The target is a D-inositol-3-phosphate glycosyltransferase from a Chitinophagaceae bacterium.

Target sequence: MPKQKIILSLMGKDAYADYVGYKKRKMSSRYLTILTLLIQPFVAYIISKSKNIEKYVWLKKKSVIIPNGIDINRFKPTIVKKNNENKTILFLGDKFNIRKNFKLVEESISLLKEQKINLITPYPSKHETIVSYMNSCDILVFPSFMEGSPNVIKEAMACNCPIVATNVGDIEWLFGGEPGCYLADFTSKDFAKKIEYALRFAEIHKKTNGRNRLIELGLDSDTVAKKIINIYKKLLNNNENLD

Starting nanobody, numbered sequentially like the target: QVQLQESGGGLVQAGGSLRLSCAASGGKLSIYTMAWFRQAPGKAREFAAGISASGSSPDYEDSVKGRFTISRDNAKNTMYLQMNSLKPEDTAVYYCAAVLLLLFSGASLEILYDYWGKGTQVTVSS

This is the structural model for those sequences.
């Protein structure tokens, strides 16, 4: 009898907004964690969406990481007229979650020379509202201590939103040197400096080309889905013998 | 879609050196995770070296570590494999391969690469 090849696809933690939309994920995530631990010896390959999920993979040589795709039809640039001189800084996430590191944002803003800052901290928020915030803000700040492939970053890039982020997970690769997307260290001095750079970028250029970078990387959800389907086809049809 | 073409193969004496080239067209090489695979006669194709689009650290199969160096020149849209201290067991057809969206924890897995060159023969004589 031919050997069956089984792919285990591990669900990752999505961007903060996605978790708000999936209120019942707590129970499903616990069940999937237990199932993941029990069936690993019986699968041929394990596909993880992030490094945070891959920590549950005991058989690392079976593991690959394919980042989540982003719905670029939902997250897209829109024209927003601005009649306000205040600079709007967007933080997405639970301010009380230590991993999101909101304290760094507060400390950094206190160091800014700019006097007209409006810090927006919506939580919880729906996807429709998040897209509107990303299009209307001047910059997004993302000071997290630890991430895999953060959906908020990809969503903001898809909207051409200028970004200041700590260099965690795959963020450096996502940015790829894109003008208007800045990496900072965890000090309030450096983070504030990068905020000043990003605010000046937004004043002059308004938006980045982050959307084009995201598409070039193949991180739209249709392209990611096609890659996953192609991997399944190769494995189900005995790899080297597939057409 | 990206197309890959290897060159630089040939016959070399044991202890010699060769540099393989992989030219890319129809796409930017810099956005792909790239690798060299090799297939000795009668053997399965195996990973030799890889370089991630998302990182700068190359990875090598143990038998070539220290002798082979992978690099790329984004301006020329070309990846290279410098092969030094060649041994007869290095005789194989060498293929370059590319994929989007792959991190190195699975980079040695042949099945995950979407784009392949036609291969170039390297023969190392005693």
């Amino acid at each position: 009898m031919p050997k069956q090849k089984i792919i285990l696809s591990l669900m990752g933690k999505d961007a903060y907004a996605d978790y708000v939309g999936y209120k019942k994920r707590k129970m499903s995530s616990r069940y999937l964690t237990i199932l993941t631990l029990l069936i690993q010896p019986f699968v041929a390959y394990i596909i993880s969406k992030s490094k945070n999920i891959e920590k549950y993979v005991w058989l690392k040589k079976k593991s690959v990481i394919i980042p989540n795709g982003i719905d670029i039809n939902r997250f897209k640039p829109t024209i927003v007229k601005k009649n306000n001189e205040n600079k709007t800084i967007l933080f997405l996430g639970d301010k009380f979650n230590i991993r999101k590191n909101f304290k760094l944002v507060e400390e950094s803003i206190s160091l800014l020379k700019e006097q007209k800052i409006n810090l927006i901290t919506p939580y919880p928020s729906k996807h429709e509202t998040i897209v509107s915030y990303m299009n209307s803000c001047d910059i997004l700040v993302f000071p997290s201590f630890m991430e895999g492939s953060p959906n908020v970053i990809k969503e903001a890039m898809a909207c051409n939103c200028p970004i200041v982020a700590t260099n965690v997970g795959d963020i450096e690769w996502l940015f790829g040197g894109e003008p208007g997307c800045y990496l900072a260290d965890f000090t309030s001095k450096d983070f504030a400096k990068k905020i000043e750079y990003a605010l000046r970028f937004a004043e002059i250029h308004k938006k980045t080309n982050g959307r084009n970078r995201l598409i070039e990387l193949g991180l739209d959800s249709d392209t990611v889905a096609k890659k996953i389907i192609n991997i399944y086809k190769k494995l189900l049809n005995n790899n080297e013998n597939l057409d | 879609q990206v197309q890959l073409q290897e060159s630089g193969g040939g016959l070399v004496q044991a202890g010699g050196s060769l540099r393989l080239s992989c030219a890319a067209s129809g796409g930017k090489l810099s956005i792909y995770t790239m690798a060299w695979f090799r297939q000795a006669p009668g053997k399965a194709r195996e990973f030799a070296a890889g370089i991630s689009a998302s990182g700068s650290s190359p990875d090598y199969e143990d038998s070539v570590k220290g002798r082979f160096t992978i690099s790329r020149d984004n301006a020329k849209n070309t990846m290279y494999l410098q092969m030094n201290s060649l041994k007869p067991e290095d005789t194989a057809v060498y293929y370059c391969a590319a994929v989007l969206l792959l991190l190195f924890s699975g980079a040695s897995l042949e099945i995950l690469y979407d784009y392949w060159g036609k291969g170039t023969q390297v023969t190392v004589s005693s």

All structures and binding outcomes here were computed, and none was measured.

## Variant 1: L100I/L109Y

In the nanobody's CDR3, L100 only grazed target E216, L217, G218 and K227, while L109 lay against target Y45. The variant ranked worse, and the starting sequence remained the working design. It could not be placed reliably on the target, so neither replacement could be singled out.

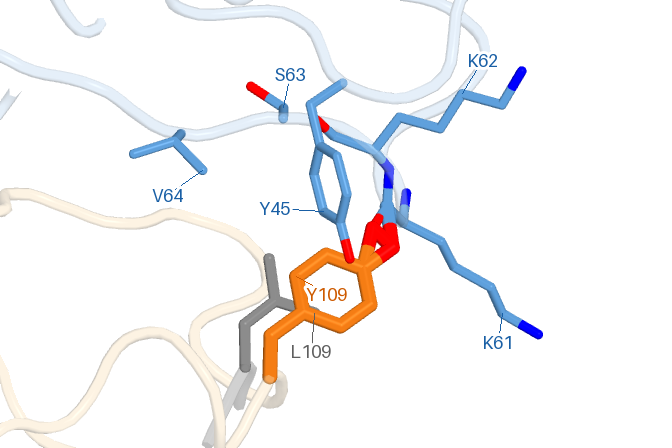
L109Y near target Y45 and K62, with the old side chain gray, the new one orange and target residues blue. Dashes in these pictures mark polar contacts in a single prediction; only those that persist from model to model count as bonds in the text.

## Variant 2: S105L/Y113W

CDR3's S105 hydrogen-bonded to target E54, and Y113 brushed target K234. This pair underperformed badly in silico and was dropped. No dependable binding mode emerged. Leucine cannot make serine's side-chain hydrogen bond, though the larger tryptophan may also have mattered.

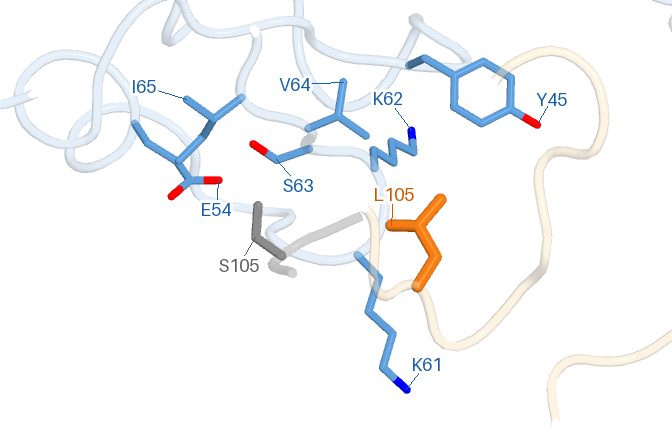
S105L, overlaid on the earlier pose, near target E54 and I65.

## Variant 3: V99S/I111V

CDR3's V99 hardly reached target K227; I111 rested on target K234 and L235, with a backbone hydrogen bond to K234. The modelled interaction got stronger, and this became the working design.

V111 kept those contacts, while S99 hydrogen-bonded to K227. Binder V112's predecessor, L112, also gained a backbone bond to K227, though binder D114 lost its salt bridge to target K234. A hydroxyl suits a lysine's charged tip, making S99 the likelier contributor, but it was not tested alone.

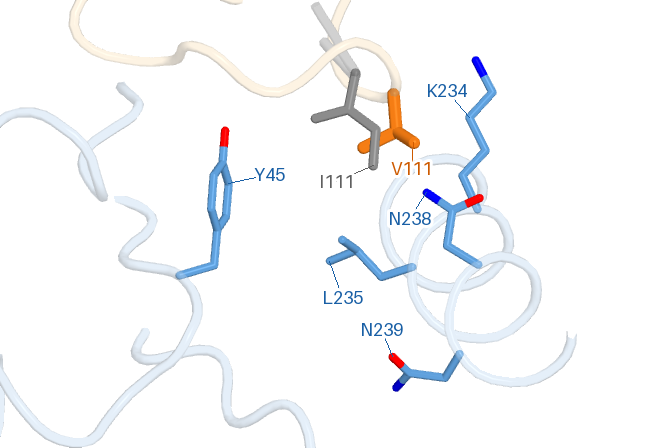
I111V beside target K234 and L235.

## Variant 4: L100E/L103W

Binder L100 now leaned on target L217 and bonded through its backbone to K227. L103 made a backbone-to-backbone hydrogen bond with target strand residue I65 and contacted I65, P67 and W173. By the model, the variant was far less likely to bind, and it was set aside. Its position was unresolved; a charge beside L217 or a bulky ring against the strand could each have been disruptive.

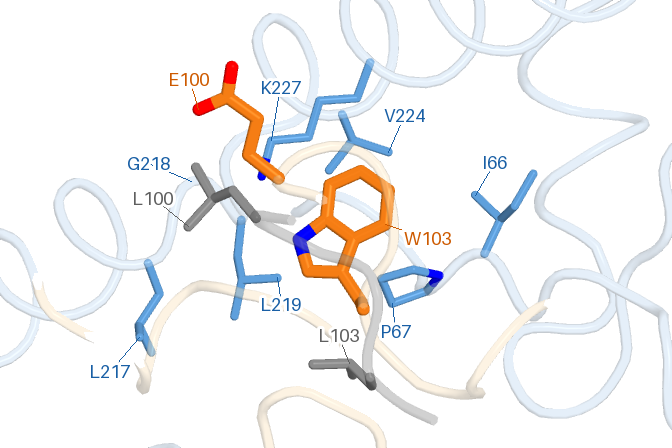
L103W and L100E near target I66, P67, L217 and K227.

## Variant 5: S99V/G106A

Binder S99 held its hydrogen bond to target K227, and G106 in CDR3 skimmed target K60, K61 and S63. The result ranked far worse and was not kept.

V99 scarcely met K227, binder L100 lost its backbone bond to that lysine, and A106 found no lasting contact. This fitted a role for the serine hydroxyl, although removing glycine's flexibility may have contributed.

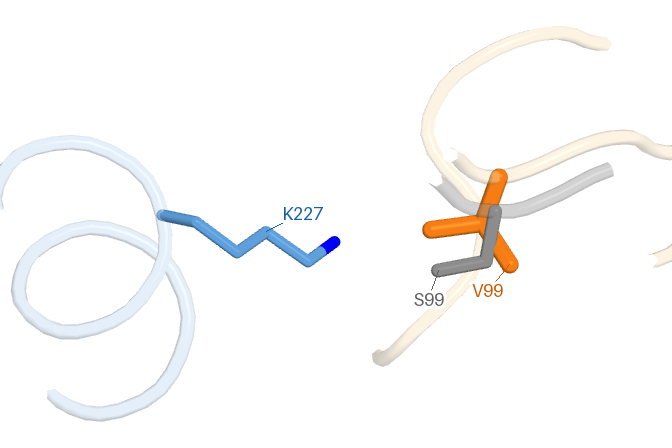
S99V beside target K227.

## Variant 6: F104G/L112V

CDR3's F104 lay over target E54 and I65; L112 contacted target Y45 and I231, with its backbone bonded to K227. The variant outperformed the working design in silico and took its place.

G104 made little contact, while V112 sat against target V64 and I231 and kept the backbone bond. New backbone hydrogen bonds joined binder G106 to target S63 and binder Y113 to target K234. Smaller side chains perhaps let the loop settle closer.

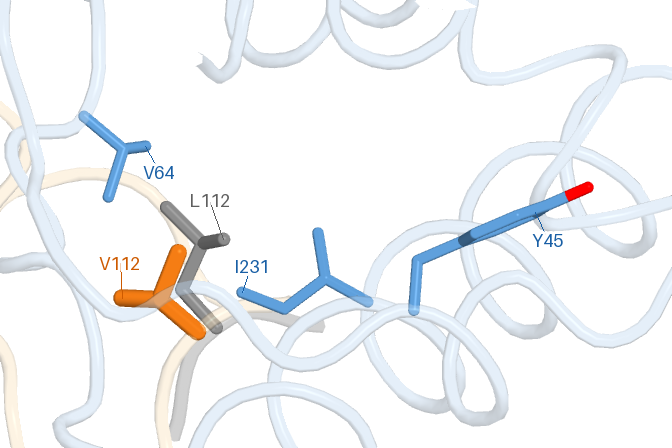
L112V among target Y45, V64 and I231.

## Variant 7: S99I/D114Q

Both original residues engaged target K227, S99 by a hydrogen bond and CDR3's D114 by a salt bridge. This variant was expected to be a much weaker binder and was discarded. The model found no convincing placement, plausibly because the lysine had lost both a hydroxyl partner and a countercharge.

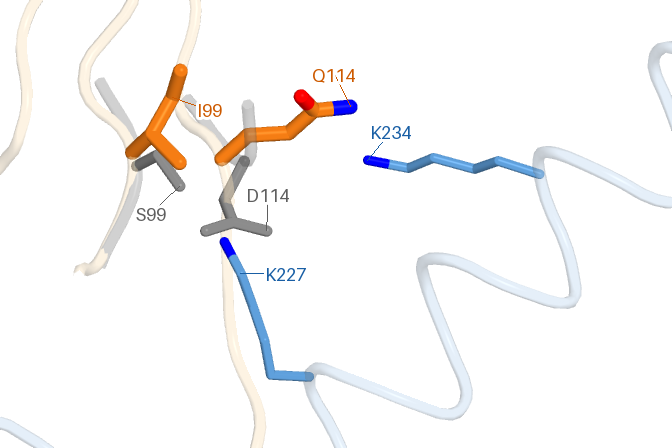
D114Q and S99I, overlaid on the earlier pose, near target K227 and K234.

## Variant 8: S99V/V111I

These replacements restored starting residues where S99 bonded to target K227 and V111 contacted target K234. The variant ranked far worse, leaving the working design unchanged. Its docking was uncertain. Since isoleucine had earlier made the same contacts as valine at 111, the missing hydroxyl was again the stronger suspect.

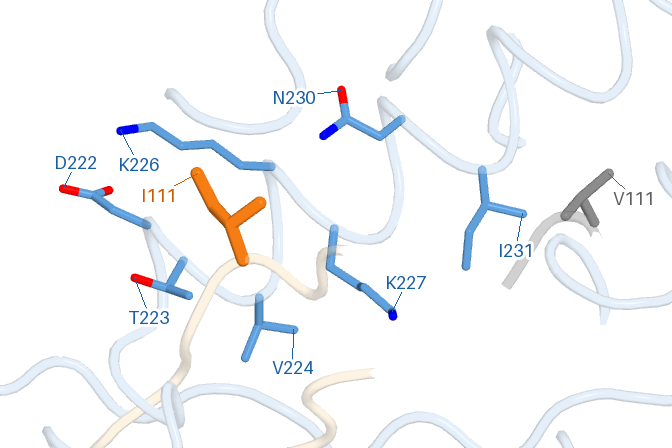
V111I, overlaid on the earlier pose, with target K227, N230 and I231.

## Variant 9: G104R/D114V

Binder G104 lightly touched target I65, and D114 was salt-bridged to target K227. The modelled interaction became much weaker, so neither replacement was retained. No trustworthy complex was obtained. Valine cannot pair with lysine's charge, and arginine might have crowded the loop or been repelled by nearby target lysines.

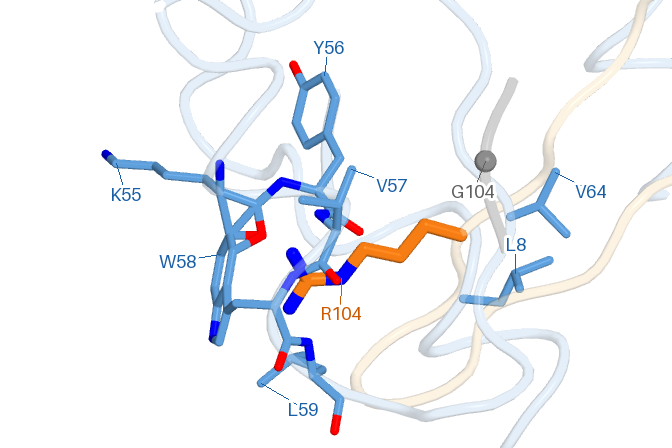
G104R, overlaid on the earlier pose, near target K55, W58 and V64.

## Variant 10: K28T/V112L

K28 in CDR1 formed a salt bridge with target helix residue E216, while binder V112 nestled against target V64 and I231. The pair underperformed in silico and was left behind.

L112 reproduced valine's contacts, but T28 scarcely reached E216, and binder D114 lay less snugly against target K227. The lost charge pair was the simplest explanation, though not an isolated one.

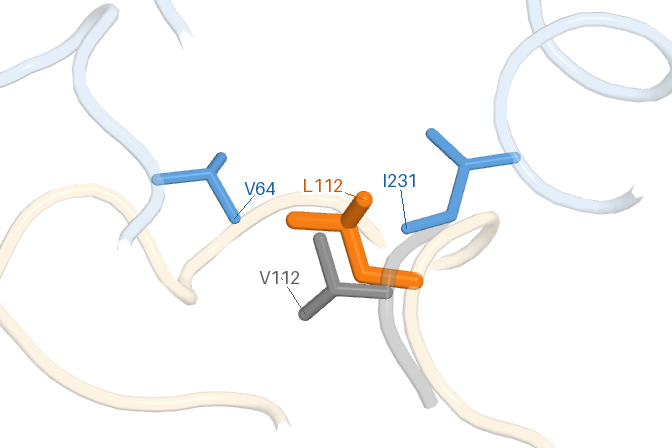
V112L beside target V64 and I231.

## Variant 11: L109I

Binder L109 by now rested on target K62. With isoleucine the ranking was essentially unchanged, and the working design kept leucine. I109 contacted both K62 and target Y45, so extra hydrophobic contact here apparently offered little.

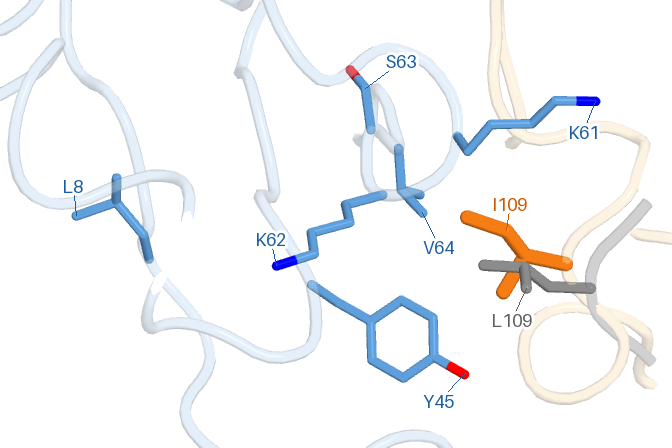
L109I near target Y45 and K62.

## Variant 12: L100I/L103I

Binder L100 contacted target L217 and K227, and L103 lay along target I65, P67 and W173. The model judged binding far less likely, and both leucines stayed. The variant could not be positioned with any certainty. Isoleucine is similarly hydrophobic but branches next to the backbone, which may have disturbed the backbone hydrogen bonds at either site.

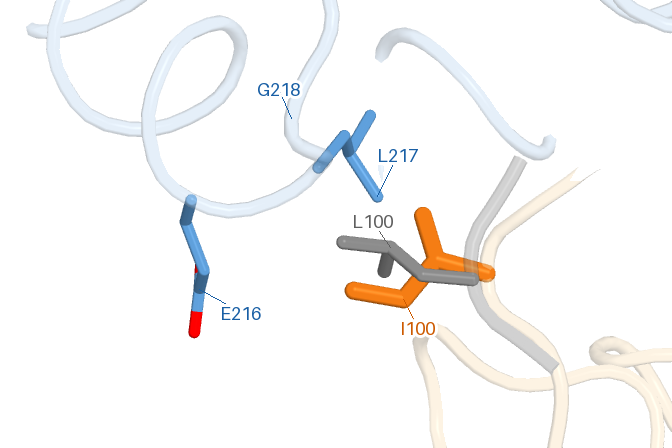
L100I, overlaid on the earlier pose, near target E216, L217 and G218.

## Variant 13: L109D

This replacement put an acidic residue where binder L109 met target K62. The variant was expected to be a stronger binder and became the working design.

D109 lay against target Y45, and binder G106 lost its backbone bond to target S63. Aspartate might suit the lysine-rich surroundings, but no salt bridge appeared, and the contacts did not explain the gain.

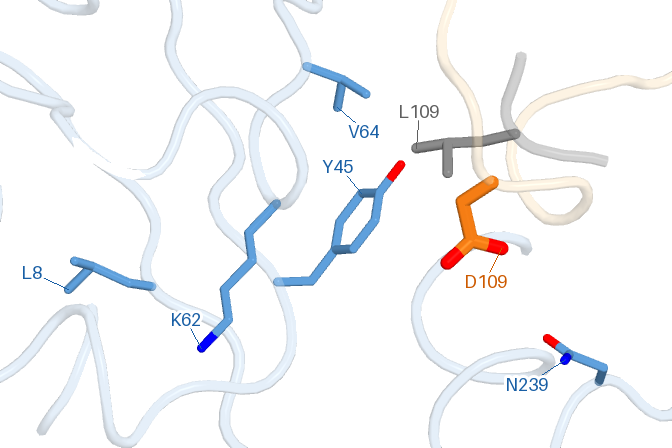
L109D near target Y45 and K62.

## Variant 14: L101N

CDR3's L101 sat in a pocket formed by target P67, G218, L219, T223, V224 and K227. The modelled interaction weakened, and leucine was retained.

N101 hydrogen-bonded to the backbone of target L217 and G218 but gave up the leucine's packing, and binder V111 lost contact with target L235. Polar bonds apparently could not compensate for filling this largely hydrophobic pocket.

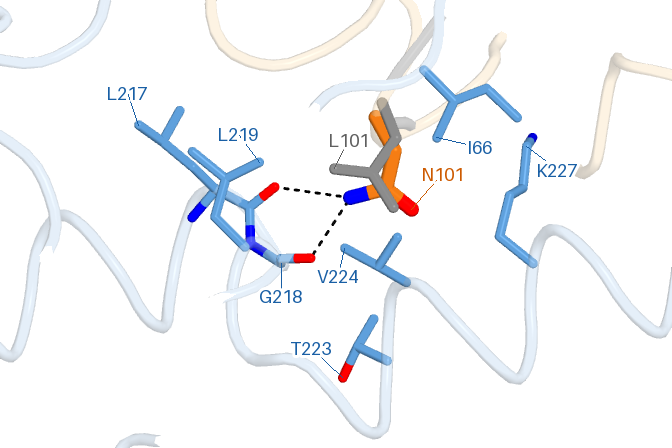
L101N among target L217, G218, L219 and V224.

## Variant 15: S54G/L100D

S54 in CDR2 rested against target W173, while binder L100 lay on target L217 with its backbone bonded to K227. The variant ranked far worse and was not adopted.

D100 kept the backbone bond and added a salt bridge to K227, but no longer covered L217. G54 only grazed target K51 and W173, and binder L101 lost target P67. The new charge pair seemingly did not offset the lost packing, though the two replacements could not be separated.

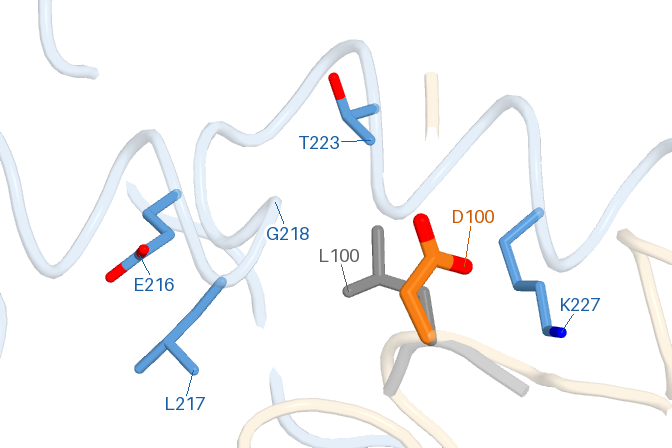
L100D near target E216, L217 and K227.

## The final design

The best design overall was variant 13, carrying V99S/F104G/L109D/I111V/L112V. It ranked far better than the start, with moderate confidence in its predicted interface.

Final sequence: QVQLQESGGGLVQAGGSLRLSCAASGGKLSIYTMAWFRQAPGKAREFAAGISASGSSPDYEDSVKGRFTISRDNAKNTMYLQMNSLKPEDTAVYYCAASLLLLGSGASDEVVYDYWGKGTQVTVSS

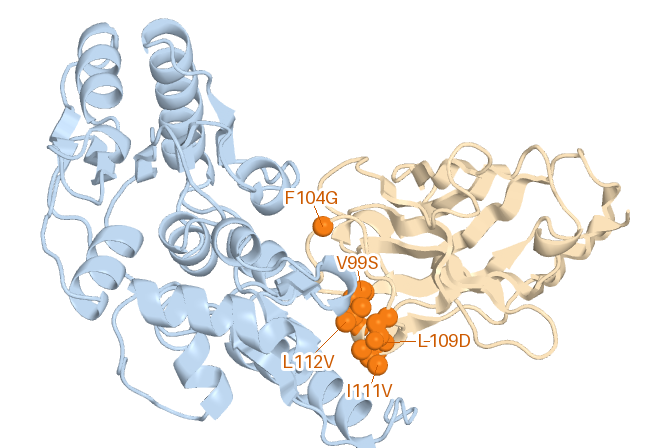
The final complex, with the target pale blue, the binder pale orange and side chains that differ from the start as orange spheres.

## What the target wants

The predictions favor a CDR3 that surrounds target K227 with polar partners: a hydroxyl at 99, a carboxylate at 114 and the backbones of 100 and 112. They also favor leucines at binder 100, against target L217; at 101, in the pocket by target L219 and V224; and at 103, along the target strand at I65. The case for L101 is the cleanest, since it was replaced alone.

Smaller residues suited the rest of the loop in the model: glycine at 104, and valines at 111 and 112 against target K234, L235, V64 and I231. Aspartate was preferred at 109, for unclear reasons. Outside CDR3, binder K28 paired with target E216, and binder A53 and S54 rested on target W173.

The predictions argue against a polar residue at 101 and, less directly because replacements came in pairs, against hydrophobic residues at 99, acidic or β-branched ones at 100, isoleucine or tryptophan at 103, and removing the charge at 28 or 114.